Minibinder variants against Protein SAMN02910297_01267

The target was Protein SAMN02910297_01267: MLNEDDGKYLLSIAKDAIETYLKENRIIDTPSDSPNHLKEELGVFVTLNKYNDLRGCIGYPEPTYPLIDAVISSAISAATRDPRFPEVDERELDSLDYEITVLSKPELIEVEKPIDYLDNIVIGEDGLIVERGFYRGLLLPQVAPEHNMDKEEFLSHTCLKAGLRQDAWLDEDIKVYKFQGQIFK

The starting minibinder was: RKFKLNLENFELLFEFDHGDLHIYIVRDKDGEYIAAAVNEKGESMAFIVDAKDLEEAIEKAKFLF

In silico complex, binder last:
Amino acid sequence: MLNEDDGKYLLSIAKDAIETYLKENRIIDTPSDSPNHLKEELGVFVTLNKYNDLRGCIGYPEPTYPLIDAVISSAISAATRDPRFPEVDERELDSLDYEITVLSKPELIEVEKPIDYLDNIVIGEDGLIVERGFYRGLLLPQVAPEHNMDKEEFLSHTCLKAGLRQDAWLDEDIKVYKFQGQIFK
Amino acid sequence: RKFKLNLENFELLFEFDHGDLHIYIVRDKDGEYIAAAVNEKGESMAFIVDAKDLEEAIEKAKFLF
């Protein structure tokens, strides 16, 4: 998990990326002095708000790219490539509020029996991935509290998302992963 | 329909229902795929889909939304 200074650093990078792109039509390079642990491959979203309303939000939910590179790309895309909104104008820059959500790498939940998954899931902190063969489903950490789900409901809905029966998490051939999101703003 | 995309800079390639969400797959001028999903309340999310073609973009969107 990242500390408060990591979050401040990533926010400054996102802001620099957007401002440089809008003012100079240039994509900044990954800073050469960036901390190595911020080069880990992690999922990330950059959210832009204006006057408490969503202005853009783009990201890479899967951990495919080094976090810093994903932040730069996500920031610029949230400002200029979100199909829900017009491109951010340079004159809007001082009105933007920045938020970054970093997703941890999914961790396989290893249990002796399926009921023990309930002891390994924290509602409001964990997102879930369920996988069986080619069937995969993902629910973000905020989904369970937003829909008032308990742990069993969260597992069941993640199974449904994968195209499986809602009780599939009780089967022995299923894989359940958890991950967390950290929000910096 | 009831949700409007900014198609000035994007080409809408496909749209479909997935669970309680309606999903749009668009392609920008640089050829990258972006997926946007919206629920019945009008809440939405979008992300870049790193895909080689439309079929892969659809499958990734189904997993991630």

All structures and outcomes were computed rather than measured, with each effect judged by comparing predicted interfaces.

The first step, p.Phe10Trp/p.Ile48Val, changed two parts of the binder. Phe10, in a loop, lay against target Arg81, Asp82 and Pro83, while Ile48, in the fourth strand, touched target Ile58 and Tyr60 and paired its backbone with Gly59. The variant came out behind in the prediction. Trp10 lost target Asp82, the shorter Val48 kept the backbone pairing but no longer reached target Ile58, and binder Asn6 lost a hydrogen bond to target Phe85. Either mutation could have been responsible, and the starting design remained the parent.

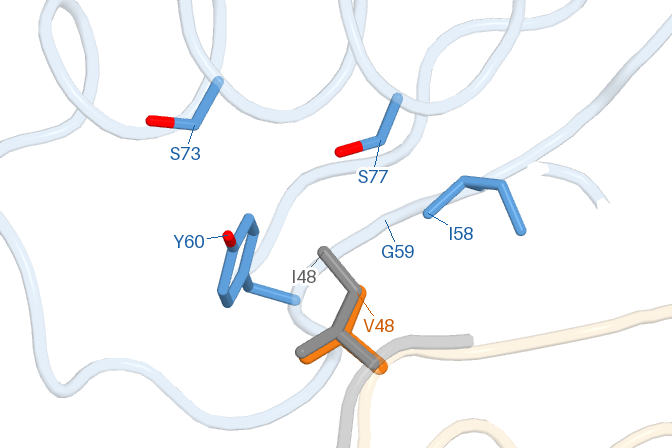
The p.Ile48Val site, with the old side chain in gray, the new one in orange, and target residues including Ile58, Gly59 and Tyr60 in blue. These views use one predicted model apiece and draw its polar contacts as dashes; only those that persist from model to model count as bonds in the text.

Step 2 was p.Ile48Pro/p.Phe65Ile, which altered the same strand position and the binder's last residue, whose backbone hydrogen-bonded to target Lys161. The modelled interface deteriorated, and the pair was dropped. Pro48 still touched target Ile58 and Tyr60, but the bond to Gly59 was gone, consistent with proline lacking an amide hydrogen and fitting poorly in a paired strand. Ile65 only grazed target Leu138 and Lys161, and contacts with target Tyr65, Ile129 and Leu140 lapsed elsewhere. The effects of the two mutations could not be separated.

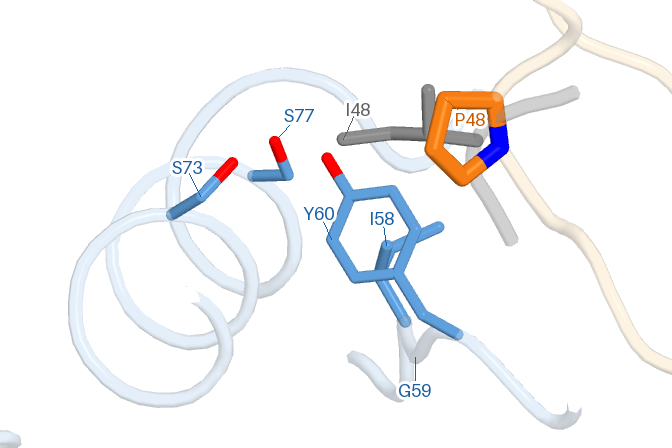
The p.Ile48Pro site beside target Ile58, Gly59 and Tyr60.

In step 3, p.Asn6Val replaced a loop residue that touched target Phe85 and hydrogen-bonded to the backbones of target Pro83 and Phe85. The prediction was essentially unchanged, and the parent was retained. Valine kept the main-chain bond to Pro83 and the packing against Phe85. It lost the hydrogen bond that needed the asparagine side chain, which therefore seemed to contribute little.

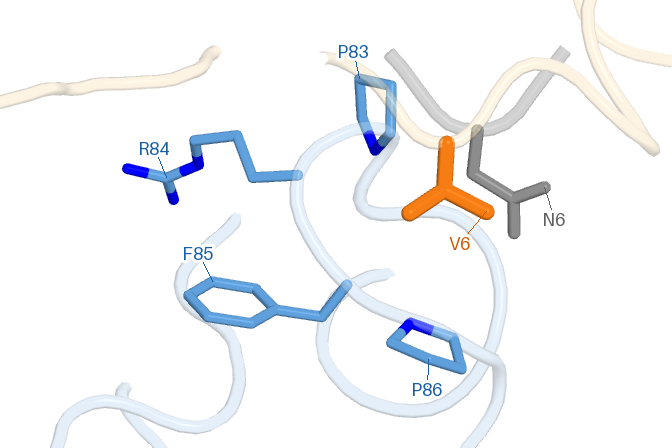
The p.Asn6Val site with the target loop from Pro83 to Pro86.

Step 4, p.Ile34Val, shortened a third-strand residue that rested against target Arg81 and Pro83. It was computed to be neutral and was not kept. Val34 reached only Pro83, suggesting that the contact between isoleucine and Arg81 was of modest value.

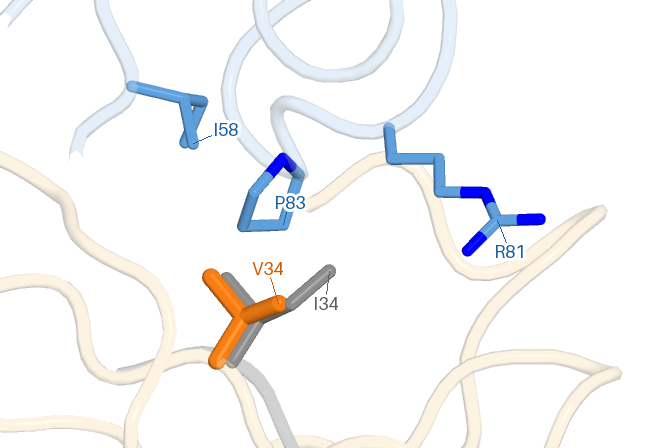
The p.Ile34Val site near target Ile58, Arg81 and Pro83.

Step 5 introduced p.Leu64Tyr at the end of the binder's helix, where leucine touched Pro61 and Glu62 in a target loop. The modelled interface improved greatly, and this variant became the parent. Tyr64 kept those contacts and extended to target Leu138, while binder Lys60 gained packing and a salt bridge with target Glu62. The larger ring probably helped by spanning the surface between the target's proline and leucine. These gains apparently outweighed binder Asp50 approaching the like-charged Glu62, along with the loss of the Asn6 hydrogen bond to target Phe85 and the Ile34 contact with target Arg81.

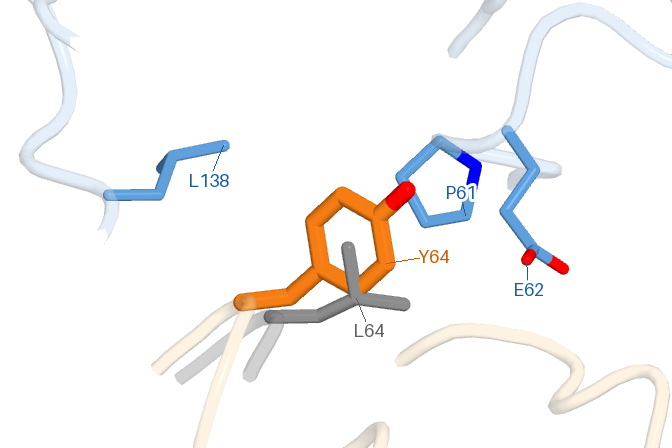
The p.Leu64Tyr site with target Pro61, Glu62 and Leu138.

In step 6, p.Val26Leu enlarged a second-strand residue in contact with target Pro83. The variant came out level with the parent in the prediction and was set aside. Leu26 touched the same proline, and the salt bridge that binder Glu32 made with target Arg81 passed to binder Asp30. Binder Glu43 also drew near target Glu146, a like charge. The extra carbon seemed to find no new surface to cover.

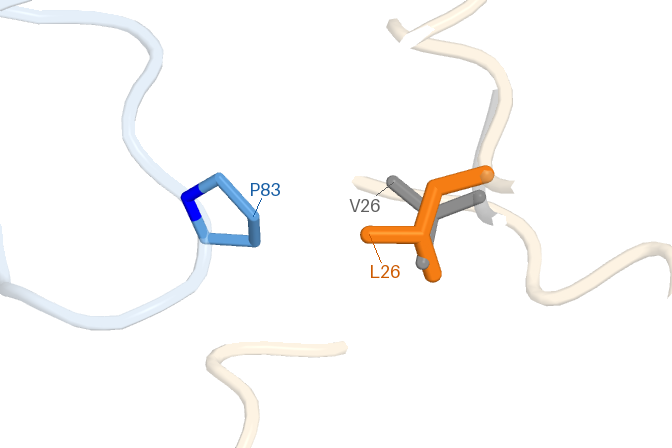
The p.Val26Leu site next to target Pro83.

Step 7 was p.Phe63Ile, in the helix. Phe63 lay against target Ile129, Arg136, Gly137 and Leu138, and its backbone hydrogen-bonded to target Lys161. The variant was expected to be a much weaker binder, so Phe63 stayed. Ile63 made only glancing contacts, and binder Lys60 lost its hold on target Glu62, although Tyr64 gained a hydrogen bond to that glutamate. Glycine leaves a strand's backbone exposed, and a flat ring probably covered the surface at Gly137 in a way that a short, branched side chain could not.

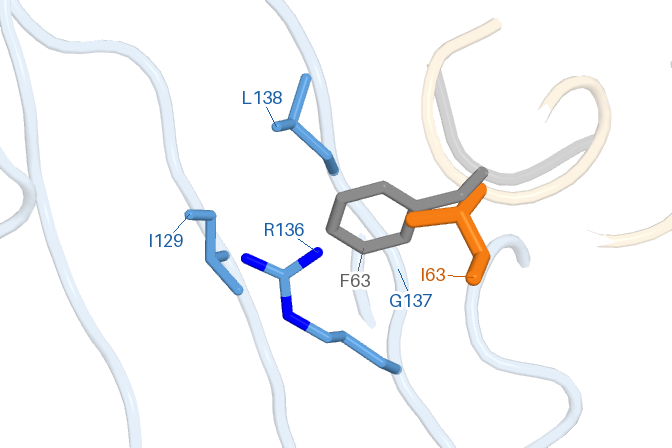
The p.Phe63Ile site facing target Ile129, Arg136, Gly137 and Leu138.

Step 8, p.Tyr64Asp, replaced the ring that touched target Pro61, Glu62 and Leu138. It was computed to be strongly unfavorable and was discarded. Asp64 still met Pro61 but lost Leu138 and placed a negative charge beside Glu62. Binder His18 and Lys60 also stopped packing against target Lys161 and Glu62, respectively. Lost nonpolar contact and charge repulsion were the likely causes.

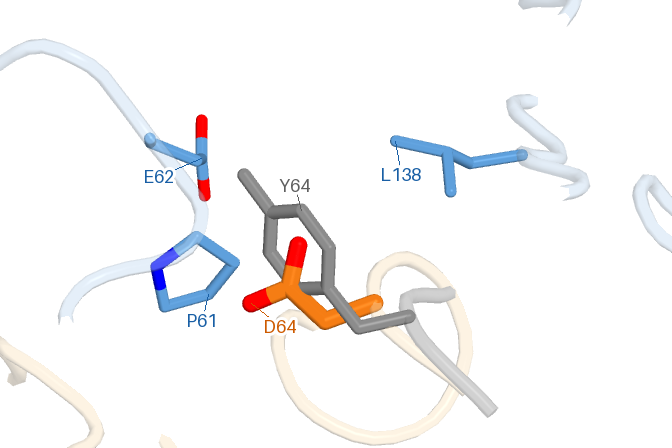
The p.Tyr64Asp site with target Pro61, Glu62 and Leu138.

Step 9 made p.Phe63Trp, at the phenylalanine covering the target strand around Gly137. This variant fell far behind in the prediction, leaving the parent in place. Trp63 still touched target Arg136, Gly137 and Leu138, but lost Ile129 and the backbone bond to Lys161. Packing also lapsed between binder Met45 and target Leu140, and between binder Lys60 and target Glu62. An aromatic ring alone was evidently insufficient, and the bulkier indole may have changed how the helix sat.

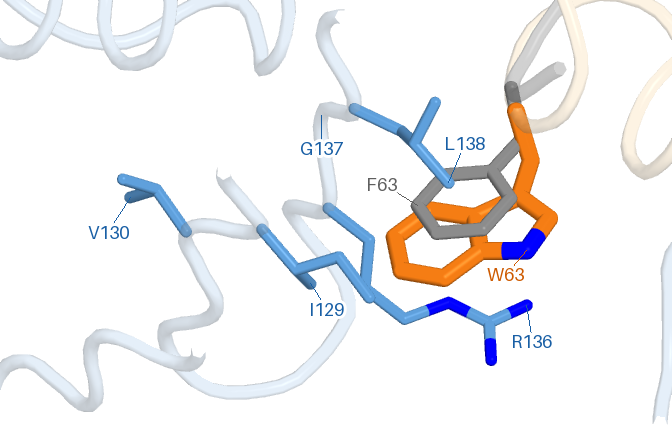
The p.Phe63Trp site with target Ile129, Val130 and Arg136 to Leu138.

In step 10, p.Ala46Gln lengthened a fourth-strand residue that lightly brushed target Phe45, Cys57, Ile58, Gly59, Asp82 and Arg84. The modelled interface deteriorated sharply, and alanine was retained. Gln46 touched target Ile58, Pro83 and Arg84 and hydrogen-bonded to Asp82 and Arg84, while binder Val26 lost contact with Pro83. The added contacts did not explain the result. Possibly the enclosed site had too little room for glutamine, or its new bonds failed to repay the cost of burying a polar group.

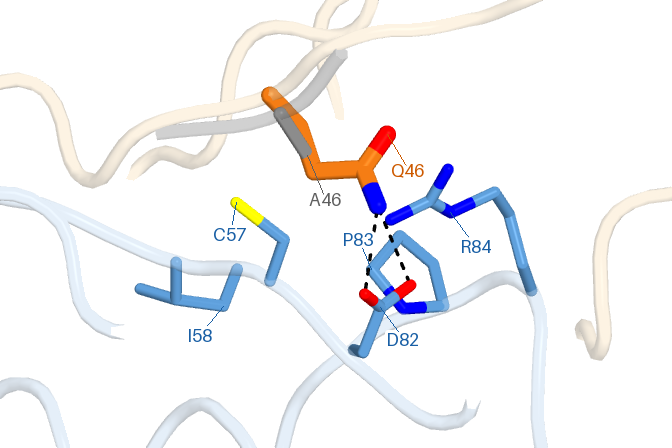
The p.Ala46Gln site among target Cys57, Ile58, Asp82, Pro83 and Arg84.

Step 11, p.Phe3Leu, changed a loop residue near the binder's N-terminus that leaned on target Arg84. It was computed to be favorable and joined Tyr64 in the parent. Leu3 touched the same arginine, and binder Asp30 gained a salt bridge with target Arg81. The local contacts offered no clear explanation, though a small adjustment of the binder may have allowed the new charge pair.

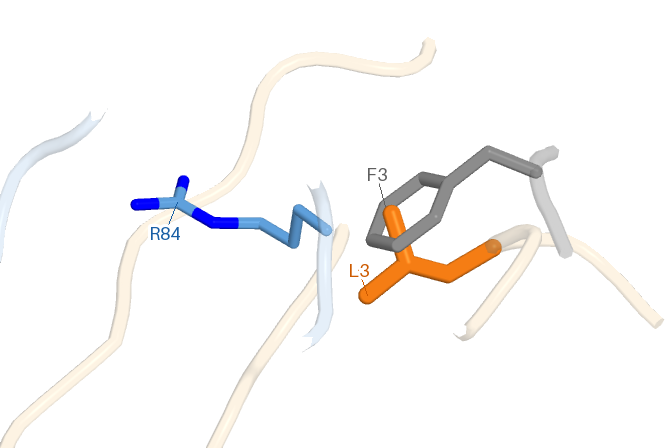
The p.Phe3Leu site beside target Arg84.

Step 12 was p.Leu5Val, at a nearby loop residue resting on target Pro83. The variant was expected to be a weaker binder and was not carried forward. Val5 scarcely reached the proline, so leucine's extra length probably mattered for covering that ring.

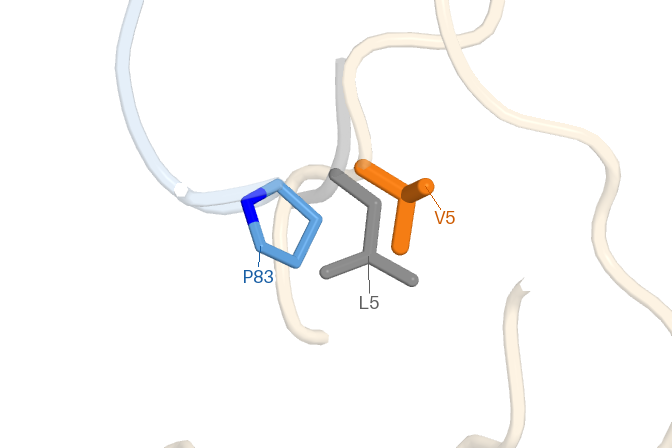
The p.Leu5Val site beside target Pro83.

Step 13 combined two third-strand mutations, p.Glu32Gln/p.Ile34Tyr. In this parent, Glu32 had only marginal contact with target Arg81, and Ile34 touched target Pro83. The pair came out ahead in the prediction, and both were kept. Gln32 had no consistent contact with the target, Tyr34 lay against Arg81 instead of Pro83, and binder Asp50 gained packing against target Tyr65. Aromatic rings often pack well against arginine, which made Tyr34 a plausible contributor, but neither mutation was tested alone.

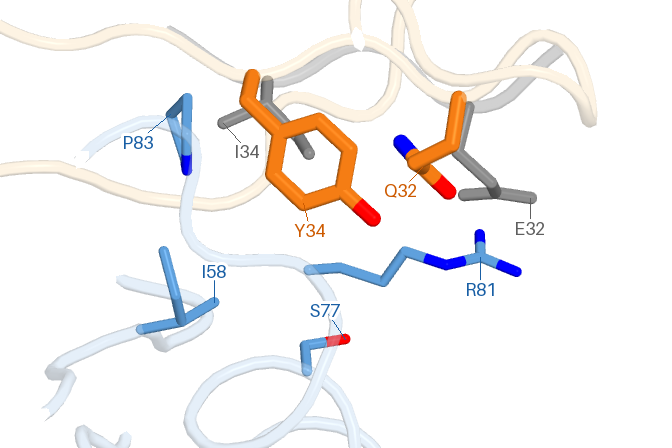
The p.Glu32Gln/p.Ile34Tyr sites with target Ile58, Ser77, Arg81 and Pro83.

In step 14, p.Lys62Leu replaced a helix residue that only skimmed target Lys161. The modelled interface neither improved nor deteriorated appreciably, and the parent stood. Leu62 formed a backbone hydrogen bond to Lys161, but its side chain found no packing partner on the target, which may be why the exchange mattered little.

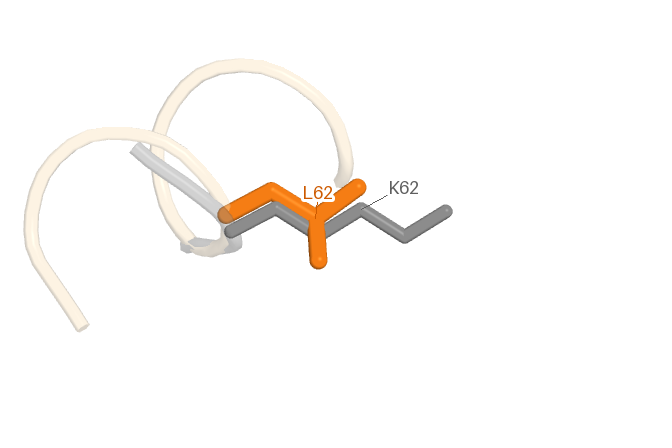
The p.Lys62Leu site, with no target residue near enough to be drawn.

Step 15, p.Phe63Tyr, added a hydroxyl to the residue that covered target Arg136, Gly137 and Leu138 and bonded through its backbone to target Lys161. The variant was expected to bind about as well as the parent, which kept Phe63. Tyr63 preserved all of those contacts. Taken with the isoleucine and tryptophan variants, this suggested that the site suited a single six-membered ring, with or without a hydroxyl.

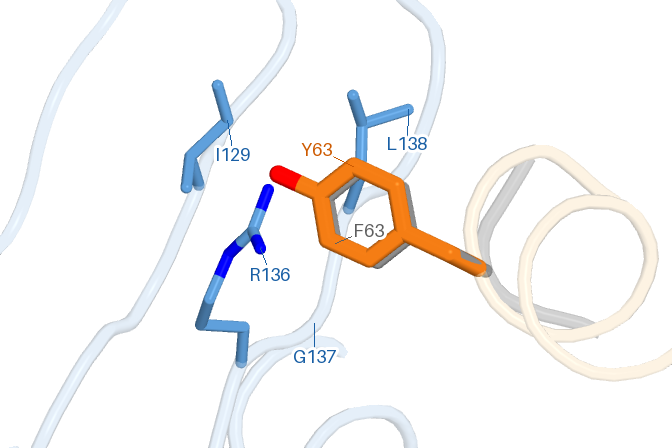
The p.Phe63Tyr site facing target Ile129, Arg136, Gly137 and Leu138.

The best design overall carried p.Phe3Leu/p.Glu32Gln/p.Ile34Tyr/p.Leu64Tyr. It came out far ahead of the starting design in the prediction, and its interface was modelled with confidence.

Its sequence was: RKLKLNLENFELLFEFDHGDLHIYIVRDKDGQYYAAAVNEKGESMAFIVDAKDLEEAIEKAKFYF

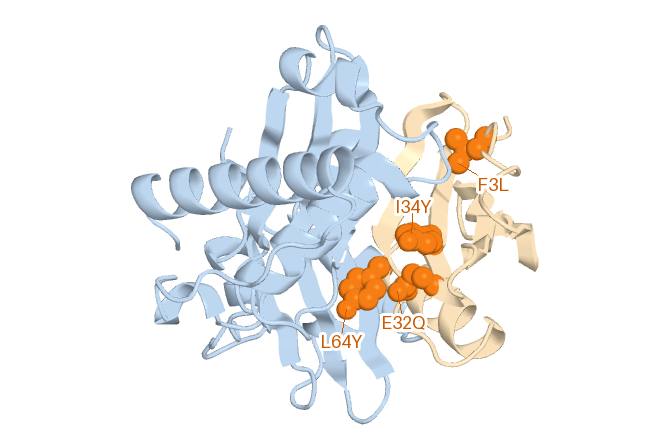
The final complex, with the target in pale blue, the binder in pale orange and the side chains that differ from the start as orange spheres.

The predictions favored a binder with aromatic side chains at the end of its helix: phenylalanine or tyrosine at position 63 over target Arg136 to Leu138, and tyrosine at 64 across target Pro61, Glu62 and Leu138, with binder Lys60 supplying a positive charge for Glu62. In the fourth strand, the favored design kept a small alanine at 46 and isoleucine at 48, whose backbone paired with target Gly59. Binder Met45 and Phe47, which were never varied, covered target Phe45, Pro61 and Leu140. Around target Arg81 to Arg84, the predictions favored leucines at binder positions 3 and 5 and the combination of Gln32 and Tyr34, with binder Asp28 and Asp30 forming salt bridges to Arg81. Binder positions 6, 26 and 62 tolerated the replacements tried.

The changes to avoid in the binder, as predicted, were above all isoleucine or tryptophan at 63, aspartate at 64 beside target Glu62, and glutamine in the confined space at 46. Shortening Leu5 was also disfavored, as were valine and proline at 48, although each of those last two was tested only alongside another mutation.